# Nanobody variants against a Coprothermobacter YbjN domain protein

Target, a YbjN domain-containing protein from Coprothermobacter: MVTPGIINEYLRILNLQFQFNGFQWDIPFHQDNVEINLVLTLSRDFLRFEVPLMAEEKVSSELLNQLFEMNYRIAMAKFAMADDGMVRLVCDFPTVNMSFEEFQVSMQIVVSAAFDFIPQIRAIKAKPIGFEIPKNPKNQIM

Starting binder, a 113-residue nanobody: DVQLVESGGGLVQPGGSLRLSCAASESIRSILFLAWYRQGPGEQRELVAVININGGETYADSVKGRFTISRDNAKNMVYLLMSNLRPEDTAVYYCNRLLSGPWGQGTQVTVSS

A model of the two together, with the target as the first chain:
Amino acid sequence: MVTPGIINEYLRILNLQFQFNGFQWDIPFHQDNVEINLVLTLSRDFLRFEVPLMAEEKVSSELLNQLFEMNYRIAMAKFAMADDGMVRLVCDFPTVNMSFEEFQVSMQIVVSAAFDFIPQIRAIKAKPIGFEIPKNPKNQIM
Amino acid sequence: DVQLVESGGGLVQPGGSLRLSCAASESIRSILFLAWYRQGPGEQRELVAVININGGETYADSVKGRFTISRDNAKNMVYLLMSNLRPEDTAVYYCNRLLSGPWGQGTQVTVSS
Repeated sequence: MVTPGIINEYLRILNLQFQFNGFQWDIPFHQDNVEINLVLTLSRDFLRFEVPLMAEEKVSSELLNQLFEMNYRIAMAKFAMADDGMVRLVCDFPTVNMSFEEFQVSMQIVVSAAFDFIPQIRAIKAKPIGFEIPKNPKNQIM
Repeated sequence: DVQLVESGGGLVQPGGSLRLSCAASESIRSILFLAWYRQGPGEQRELVAVININGGETYADSVKGRFTISRDNAKNMVYLLMSNLRPEDTAVYYCNRLLSGPWGQGTQVTVSS
């Protein structure tokens, strides 16, 4: 059974700083000039890994189509428009028999995809018409 | 796929030092966790050190204070600096993305008295 204590232990093994508010963990990551926040939410049946990316009102119809296409190519994770008006990158992993390896692999998938995706979003916004997202995000998600 | 190739192993006396290198075929900038493992004769492979994307380091108790992991994202390199080596550090050393495989050939470190 996965508990908050088990999640805290996994994060300590990875030497990751976090804040836990009794419901969610907030885990900051940074690379170069990009910062993201990984949010973990533990439920009975799933651990949700998510990275907030951008407000949905800033998402053009063309970007929506490209995000939908990327969902086919990214293993285990998906772009989604959340109820709070944010576009997020999300992975839900079952808690039944979740190991440390499965926990950190799920984290790697979501966070690496977020870091690969953010520069592509910036490039699309700077060139508002006719540009395609690269076919293969670099970070071995599949 | 990122290919990771280990090098820098060799024969060293107890108390000596070695620096292992791990060359990546592609950018490592977005890789969250890079790790060194080792496998001694007749033993199971064990995790030795981890470095995360934020620069945080974790070490097995048996090597803490003696080994230092580092990453150079510009050169696509991961390093393991080993000092004050002991005969029990003798093993094949492997670099990986904190996954259960696939494994490269590794690099042999032999500490002989």

The site on the target combines helical residues (including I13, L14, Q104, M107, Q108, V111, S112, F115 and D116), a strand from P28 to Q31, and loop residues N15, L16 and D32. The binder meets it with CDR1 (R29, S30, L32, F33), CDR2 (N52, I53, N54, E57, T58) and CDR3 (L98). Numbering is sequential along each chain and follows no antibody scheme.

All structures and changes in binding here are computed, not measured. Each variant is built on the incumbent, the best design up to that point, and compared with it.

## E57→T

E57→T, compared with the starting design, is predicted to preserve affinity. This CDR2 position hydrogen-bonds to target N15 through its backbone, and threonine keeps that bond. The glutamate's charge therefore seems to contribute little. With no clear gain, the starting design remains the incumbent.

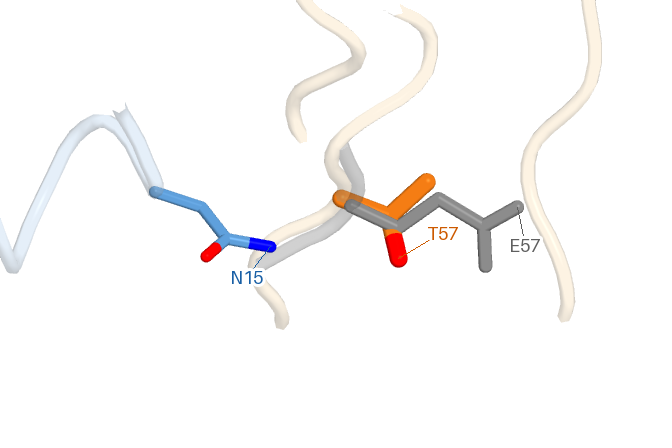
E57→T beside target N15, with the old side chain in gray, the new one in orange and target residues in blue. Here and below, any dashes link polar atoms that lie close in one sampled model; the description keeps to bonds found in a majority of the models.

## L32→Y

The model suggests that L32→Y leaves affinity far lower than before. In CDR1, L32 nestles against target F29, M107, Q108 and V111, a largely nonpolar patch. With tyrosine there is no reliable bound structure to inspect, but a larger, rigid ring with a polar tip plausibly fits poorly where leucine sat. L32 stays.

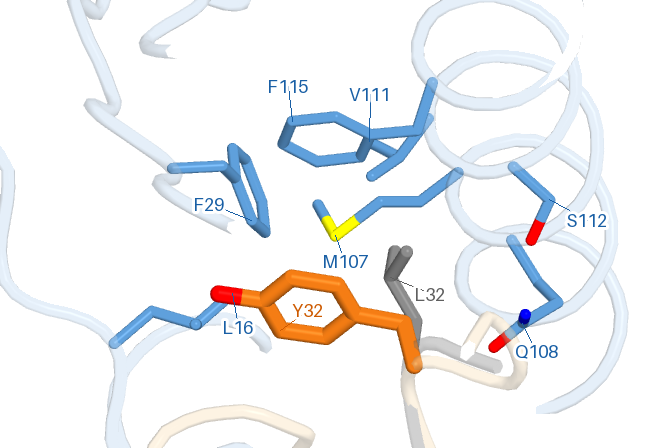
L32→Y among target F29, M107, Q108 and V111.

## F33→D

Consequence of F33→D: greatly weakened predicted binding. The CDR1 phenylalanine lies against target L14, L16 and M107, and the aspartate variant cannot be placed with confidence. The likely cost is twofold: a broad hydrophobic surface disappears, and a charge arrives among side chains that cannot replace the water around it. The change is dropped.

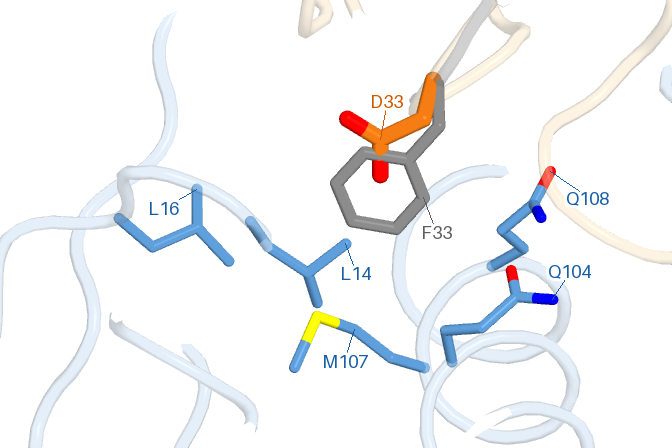
F33→D, laid onto the earlier design's pose, near target L14, L16 and M107.

## I53→W + L99→Y

On the matter of I53→W + L99→Y, predicted binding suffers severely. I53 in CDR2 rests on target F29, Q31 and F115, while L99 in CDR3 only grazes target E101 and Q104. The variant has no dependable binding mode. Both changes add aromatic bulk, and crowding could arise at either position. Neither is kept.

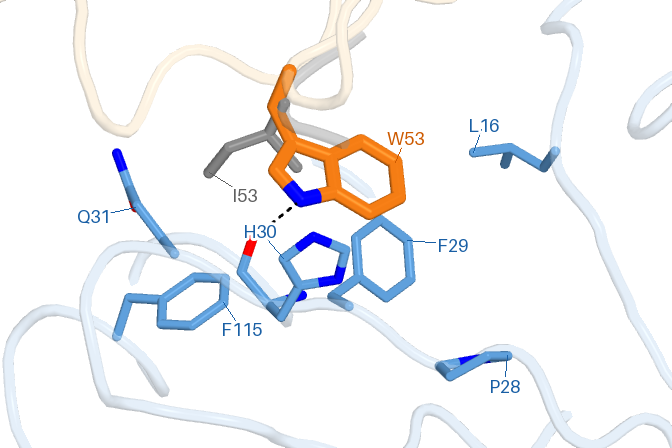
I53→W near target F29, Q31 and F115.

## R29→S + L32→N

After R29→S + L32→N, the binder is expected to bind much more loosely. Serine cannot reproduce the salt bridge from binder R29 to target D32, and asparagine puts a polar amide where leucine met target F29, M107 and V111. Either could explain why no credible complex emerges. The incumbent is unchanged.

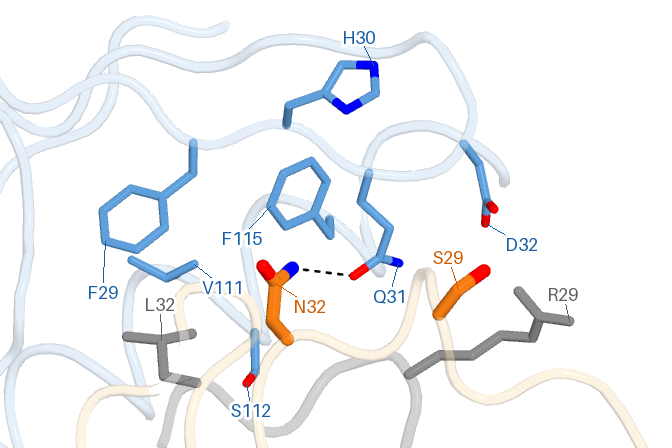
R29→S + L32→N near target F29, Q31, D32 and V111.

## R97→M

Swapped into the incumbent, R97→M does not appreciably alter predicted binding. The CDR3 arginine only brushes target Q108, and methionine similarly brushes target Q104 and Q108. Elsewhere, binder F33 gains packing on target Q104, while binder N54 loses packing on target H30. Position 97 appears peripheral, and R97 is retained.

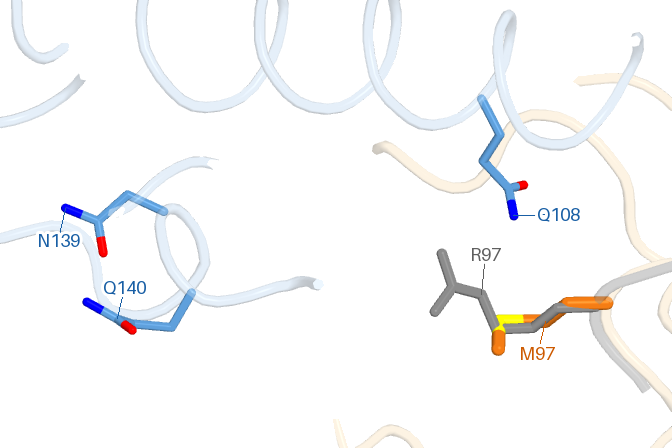
R97→M near target Q108, N139 and Q140.

## F33→D + L98→R

F33→D + L98→R, compared with the incumbent, is predicted to reduce affinity sharply. Besides removing the ring from target L14, L16 and M107, this variant replaces a CDR3 leucine that leans on target Q104 and bonds to it through the backbone. The bound arrangement is again uncertain. F33→D alone is already this damaging, so all we learn of arginine at 98 is that it offers no rescue. Both are discarded.

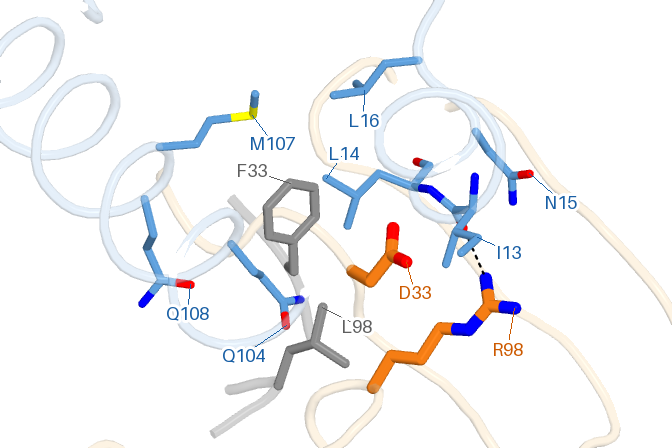
F33→D + L98→R near target L14, L16, Q104 and M107.

## F33→I

The model suggests that F33→I leaves affinity much lower than before. Isoleucine still reaches target L14 and picks up Q104, but gives up L16 and M107. Binder L32 also loses target V111, and binder L98 loses its backbone hydrogen bond to target Q104. Hydrophobicity alone is evidently insufficient: the reach and flat shape of phenylalanine seem to matter. F33 stays.

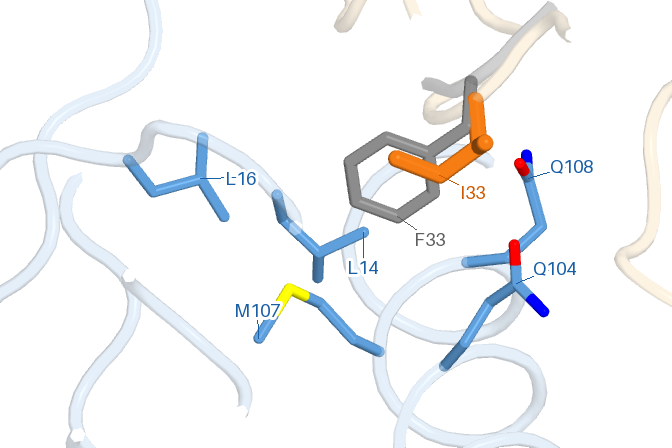
F33→I among target L14, L16, Q104 and M107.

## F33→M + L98→S

Consequence of F33→M + L98→S: weakened binding in the model. Methionine keeps only target L14 of the ring's partners, and serine scarcely meets target Q104. Binder S30 loses its hydrogen bonds to target S112 and D116, and binder L32 loses target V111. Both new side chains cover less of the target, and their shares of the decline cannot be separated. Neither is carried forward.

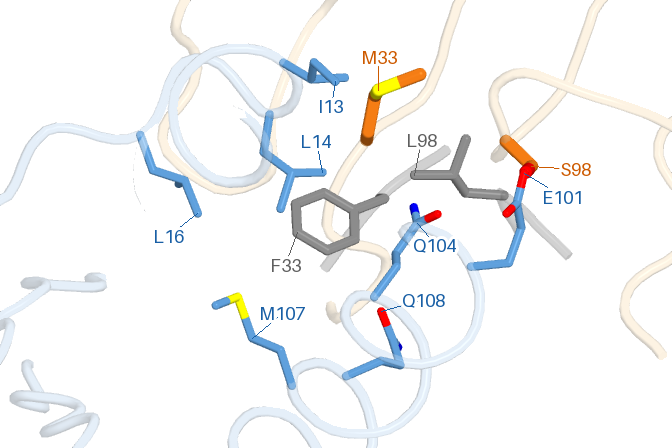
F33→M + L98→S near target L14, L16, Q104 and M107.

## I53→K

On the matter of I53→K, predicted binding suffers heavily. Isoleucine offers a compact nonpolar surface to target F29, Q31 and F115, whereas the lysine variant yields no trustworthy complex. A flexible, charged side chain is probably a poor substitute beside those aromatic rings. I53 stays.

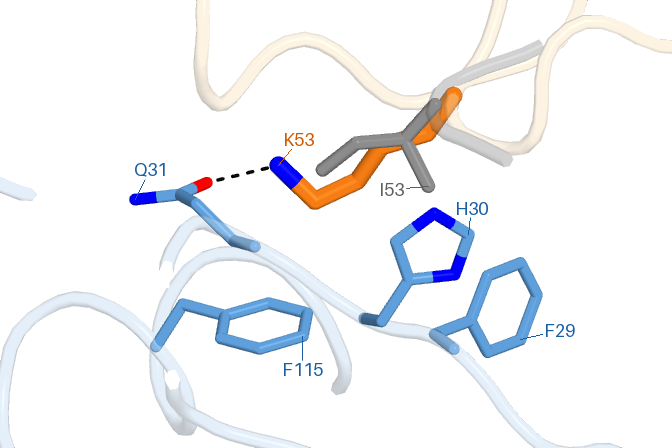
I53→K near target F29, Q31 and F115.

## L99→G

After L99→G, the binder is predicted to bind more tightly. Leucine and glycine alike make only glancing contact with target E101 and Q104. Binder F33 gains packing on target Q104, but it also does so with R97→M to no benefit, so the contacts do not explain the gain. Glycine may let CDR3 settle more comfortably. This variant becomes the incumbent.

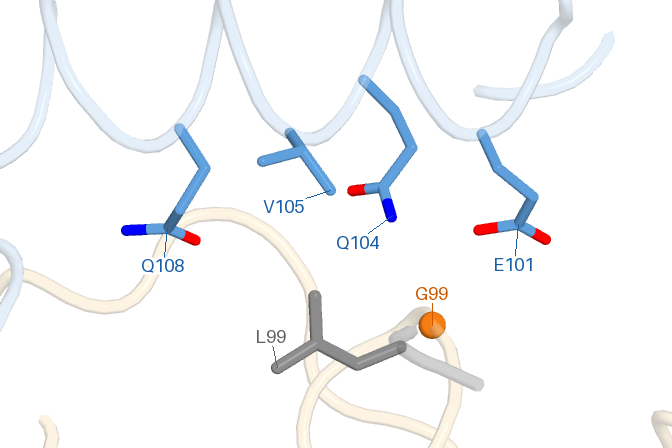
L99→G near target E101, Q104, V105 and Q108.

## E57→D

Swapped into the new incumbent, E57→D leaves predicted binding essentially unaltered. The backbone hydrogen bond to target N15 survives, and binder S30 loses some packing on target S112 without evident cost. As with threonine, a main-chain contact seems indifferent to the side chain. E57 is retained.

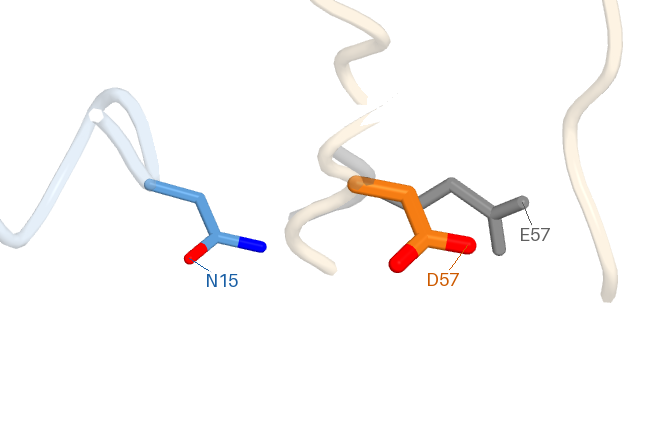
E57→D beside target N15.

## R29→N + I53→D

R29→N + I53→D, compared with the incumbent, is predicted to reduce affinity greatly. In the incumbent, R29 lies along target Q31 and pairs with target D32, while I53 covers target F29, Q31 and F115. The variant, which has no convincing placement, removes the charge pair and brings a carboxylate to the aromatic patch. The second change echoes I53→K, although either may contribute. Both are dropped.

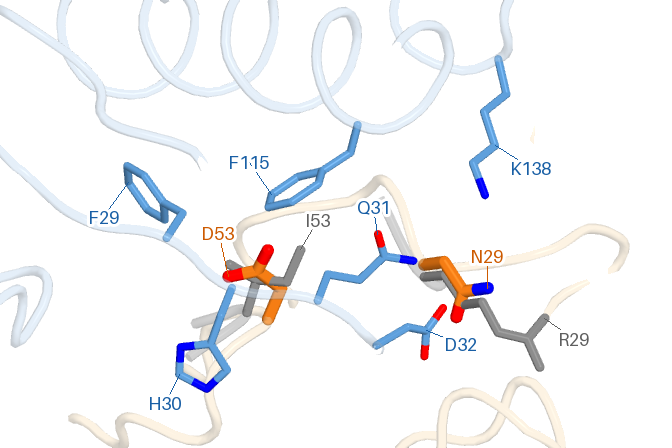
R29→N + I53→D, laid onto the earlier design's pose, near target F29, Q31, D32 and F115.

## S30→Y + G56→T

The model suggests that S30→Y + G56→T leaves affinity far lower than before. Serine in CDR1 contacts target S112 and hydrogen-bonds to D116. Tyrosine trades that D116 bond for one to target D32, spreads over Q31, S112, F115 and D116, and adds a backbone bond to Q108. In CDR2, threonine presses on target N15, which glycine hardly reached.

Despite these additions, binder N52 loses its hydrogen bonds to the backbone of target L14 and N15, and binder F33 loses target Q104. Disturbing the N52 bonds may outweigh the new contacts, though which change is responsible is unresolved. The incumbent stands.

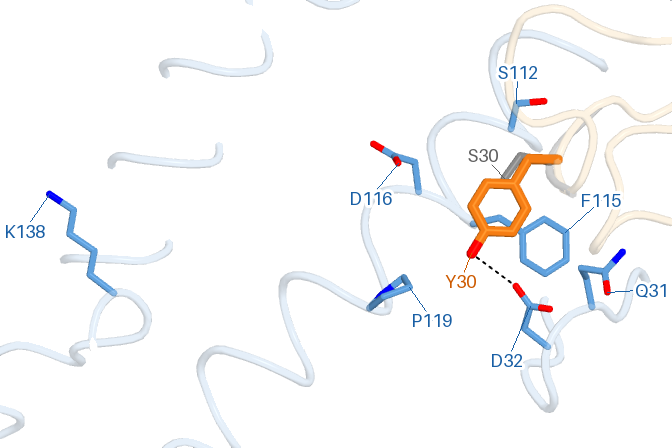
S30→Y near target Q31, D32, S112, F115 and D116.

## L32→I + T58→F

Consequence of L32→I + T58→F: weakened predicted binding. Isoleucine keeps target F29, Q108 and V111 and gains F115, but loses M107 and the incumbent's backbone bond to Q108. In CDR2, phenylalanine rests on target I13 but cannot make threonine's hydrogen bond to its backbone. Binder N54 also loses a hydrogen bond to target H30. New contacts from binder F33 and L98 to target Q108 apparently do not compensate. Neither change is kept.

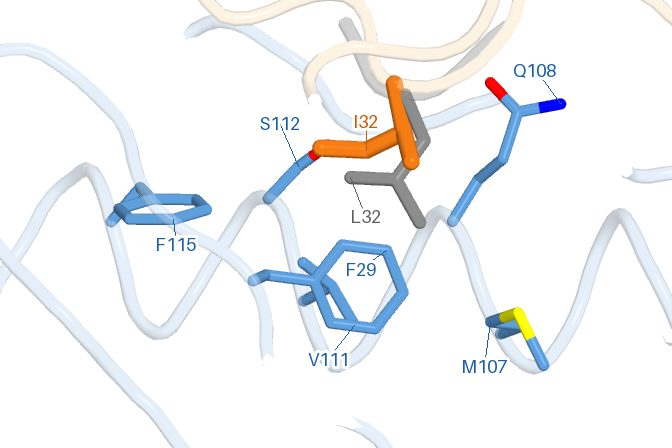
L32→I among target F29, M107, Q108, V111 and F115.

## S30→R

On the matter of S30→R, predicted binding improves. Arginine gives up serine's contacts with target S112 but forms a salt bridge with D116, hydrogen-bonds to Q31 and the backbone of F115, and lies along F115 and D116. Its own backbone bonds to target Q108, and that of binder R29 now bonds to target Q31. A long, positive side chain seems well matched to this acidic edge of the site. The variant, which also carries G99, becomes the incumbent.

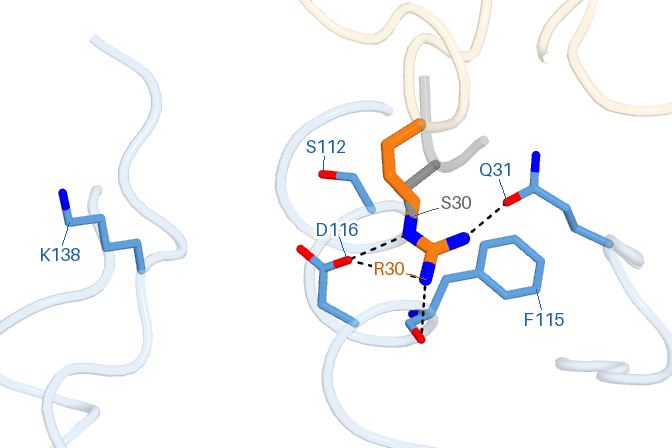
S30→R near target Q31, S112, F115 and D116.

## E57→I + L98→N

After E57→I + L98→N, the binder is expected to bind more tightly. Isoleucine keeps the backbone bond to target N15. Asparagine gives up leucine's contact with target F100 and backbone bond to Q104, but sits against Q104 and Q108 and hydrogen-bonds to Q108. Binder R30 gains a salt bridge with target D32, and binder V50 now meets target L14. An amide plausibly suits these glutamines, but neither change is tested alone, so the gain belongs to the pair. Both are kept.

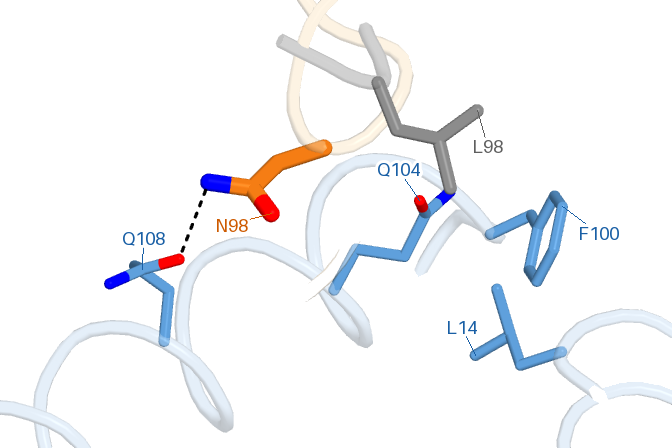
L98→N near target L14, F100, Q104 and Q108.

## The resulting design

The best design overall carries S30→R + E57→I + L98→N + L99→G. It is predicted to bind far better than the starting nanobody, with a confidently modelled interface.

Final sequence: DVQLVESGGGLVQPGGSLRLSCAASESIRRILFLAWYRQGPGEQRELVAVININGGITYADSVKGRFTISRDNAKNMVYLLMSNLRPEDTAVYYCNRNGSGPWGQGTQVTVSS

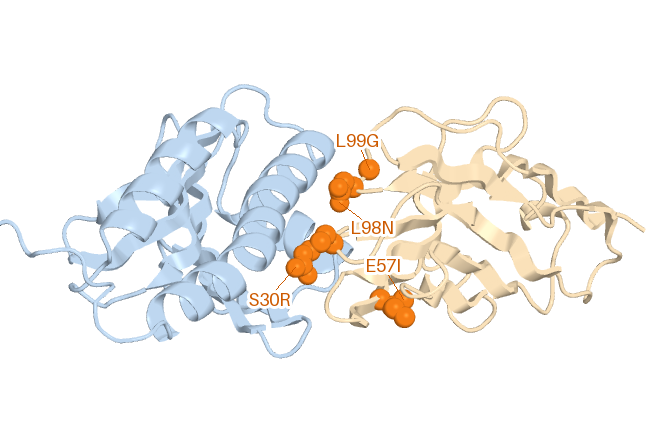
The whole final complex, with the target in pale blue, the binder in pale orange and side chains that differ from the start as orange spheres.

## What this target wants

The predictions favor a closely fitted hydrophobic center: binder L32 on target F29, M107 and V111, binder F33 across target L14, L16 and M107, and binder I53 against target F29 and Q31. Every variant altering one of these positions fares worse, though several carry a second change. Charge at 33 or 53, tyrosine at 32 and isoleucine at 33 are the clearest things to avoid.

Around that center, the predictions favor positive charge facing target D32 and D116. Arginine at binder position 30 helps by itself, while R29 makes a salt bridge whose value is never isolated. Binder N52, N54 and T58 hydrogen-bond to the target's backbone, and keeping them small and polar looks prudent.

Binder position 57 works through its main chain and accepts varied side chains, and position 97 tolerates methionine. In CDR3 the predictions favor glycine at 99 and, together with I57, asparagine at 98 beside target Q104 and Q108. Extra bulk that gains contacts while disturbing the existing hydrogen bonds is best avoided.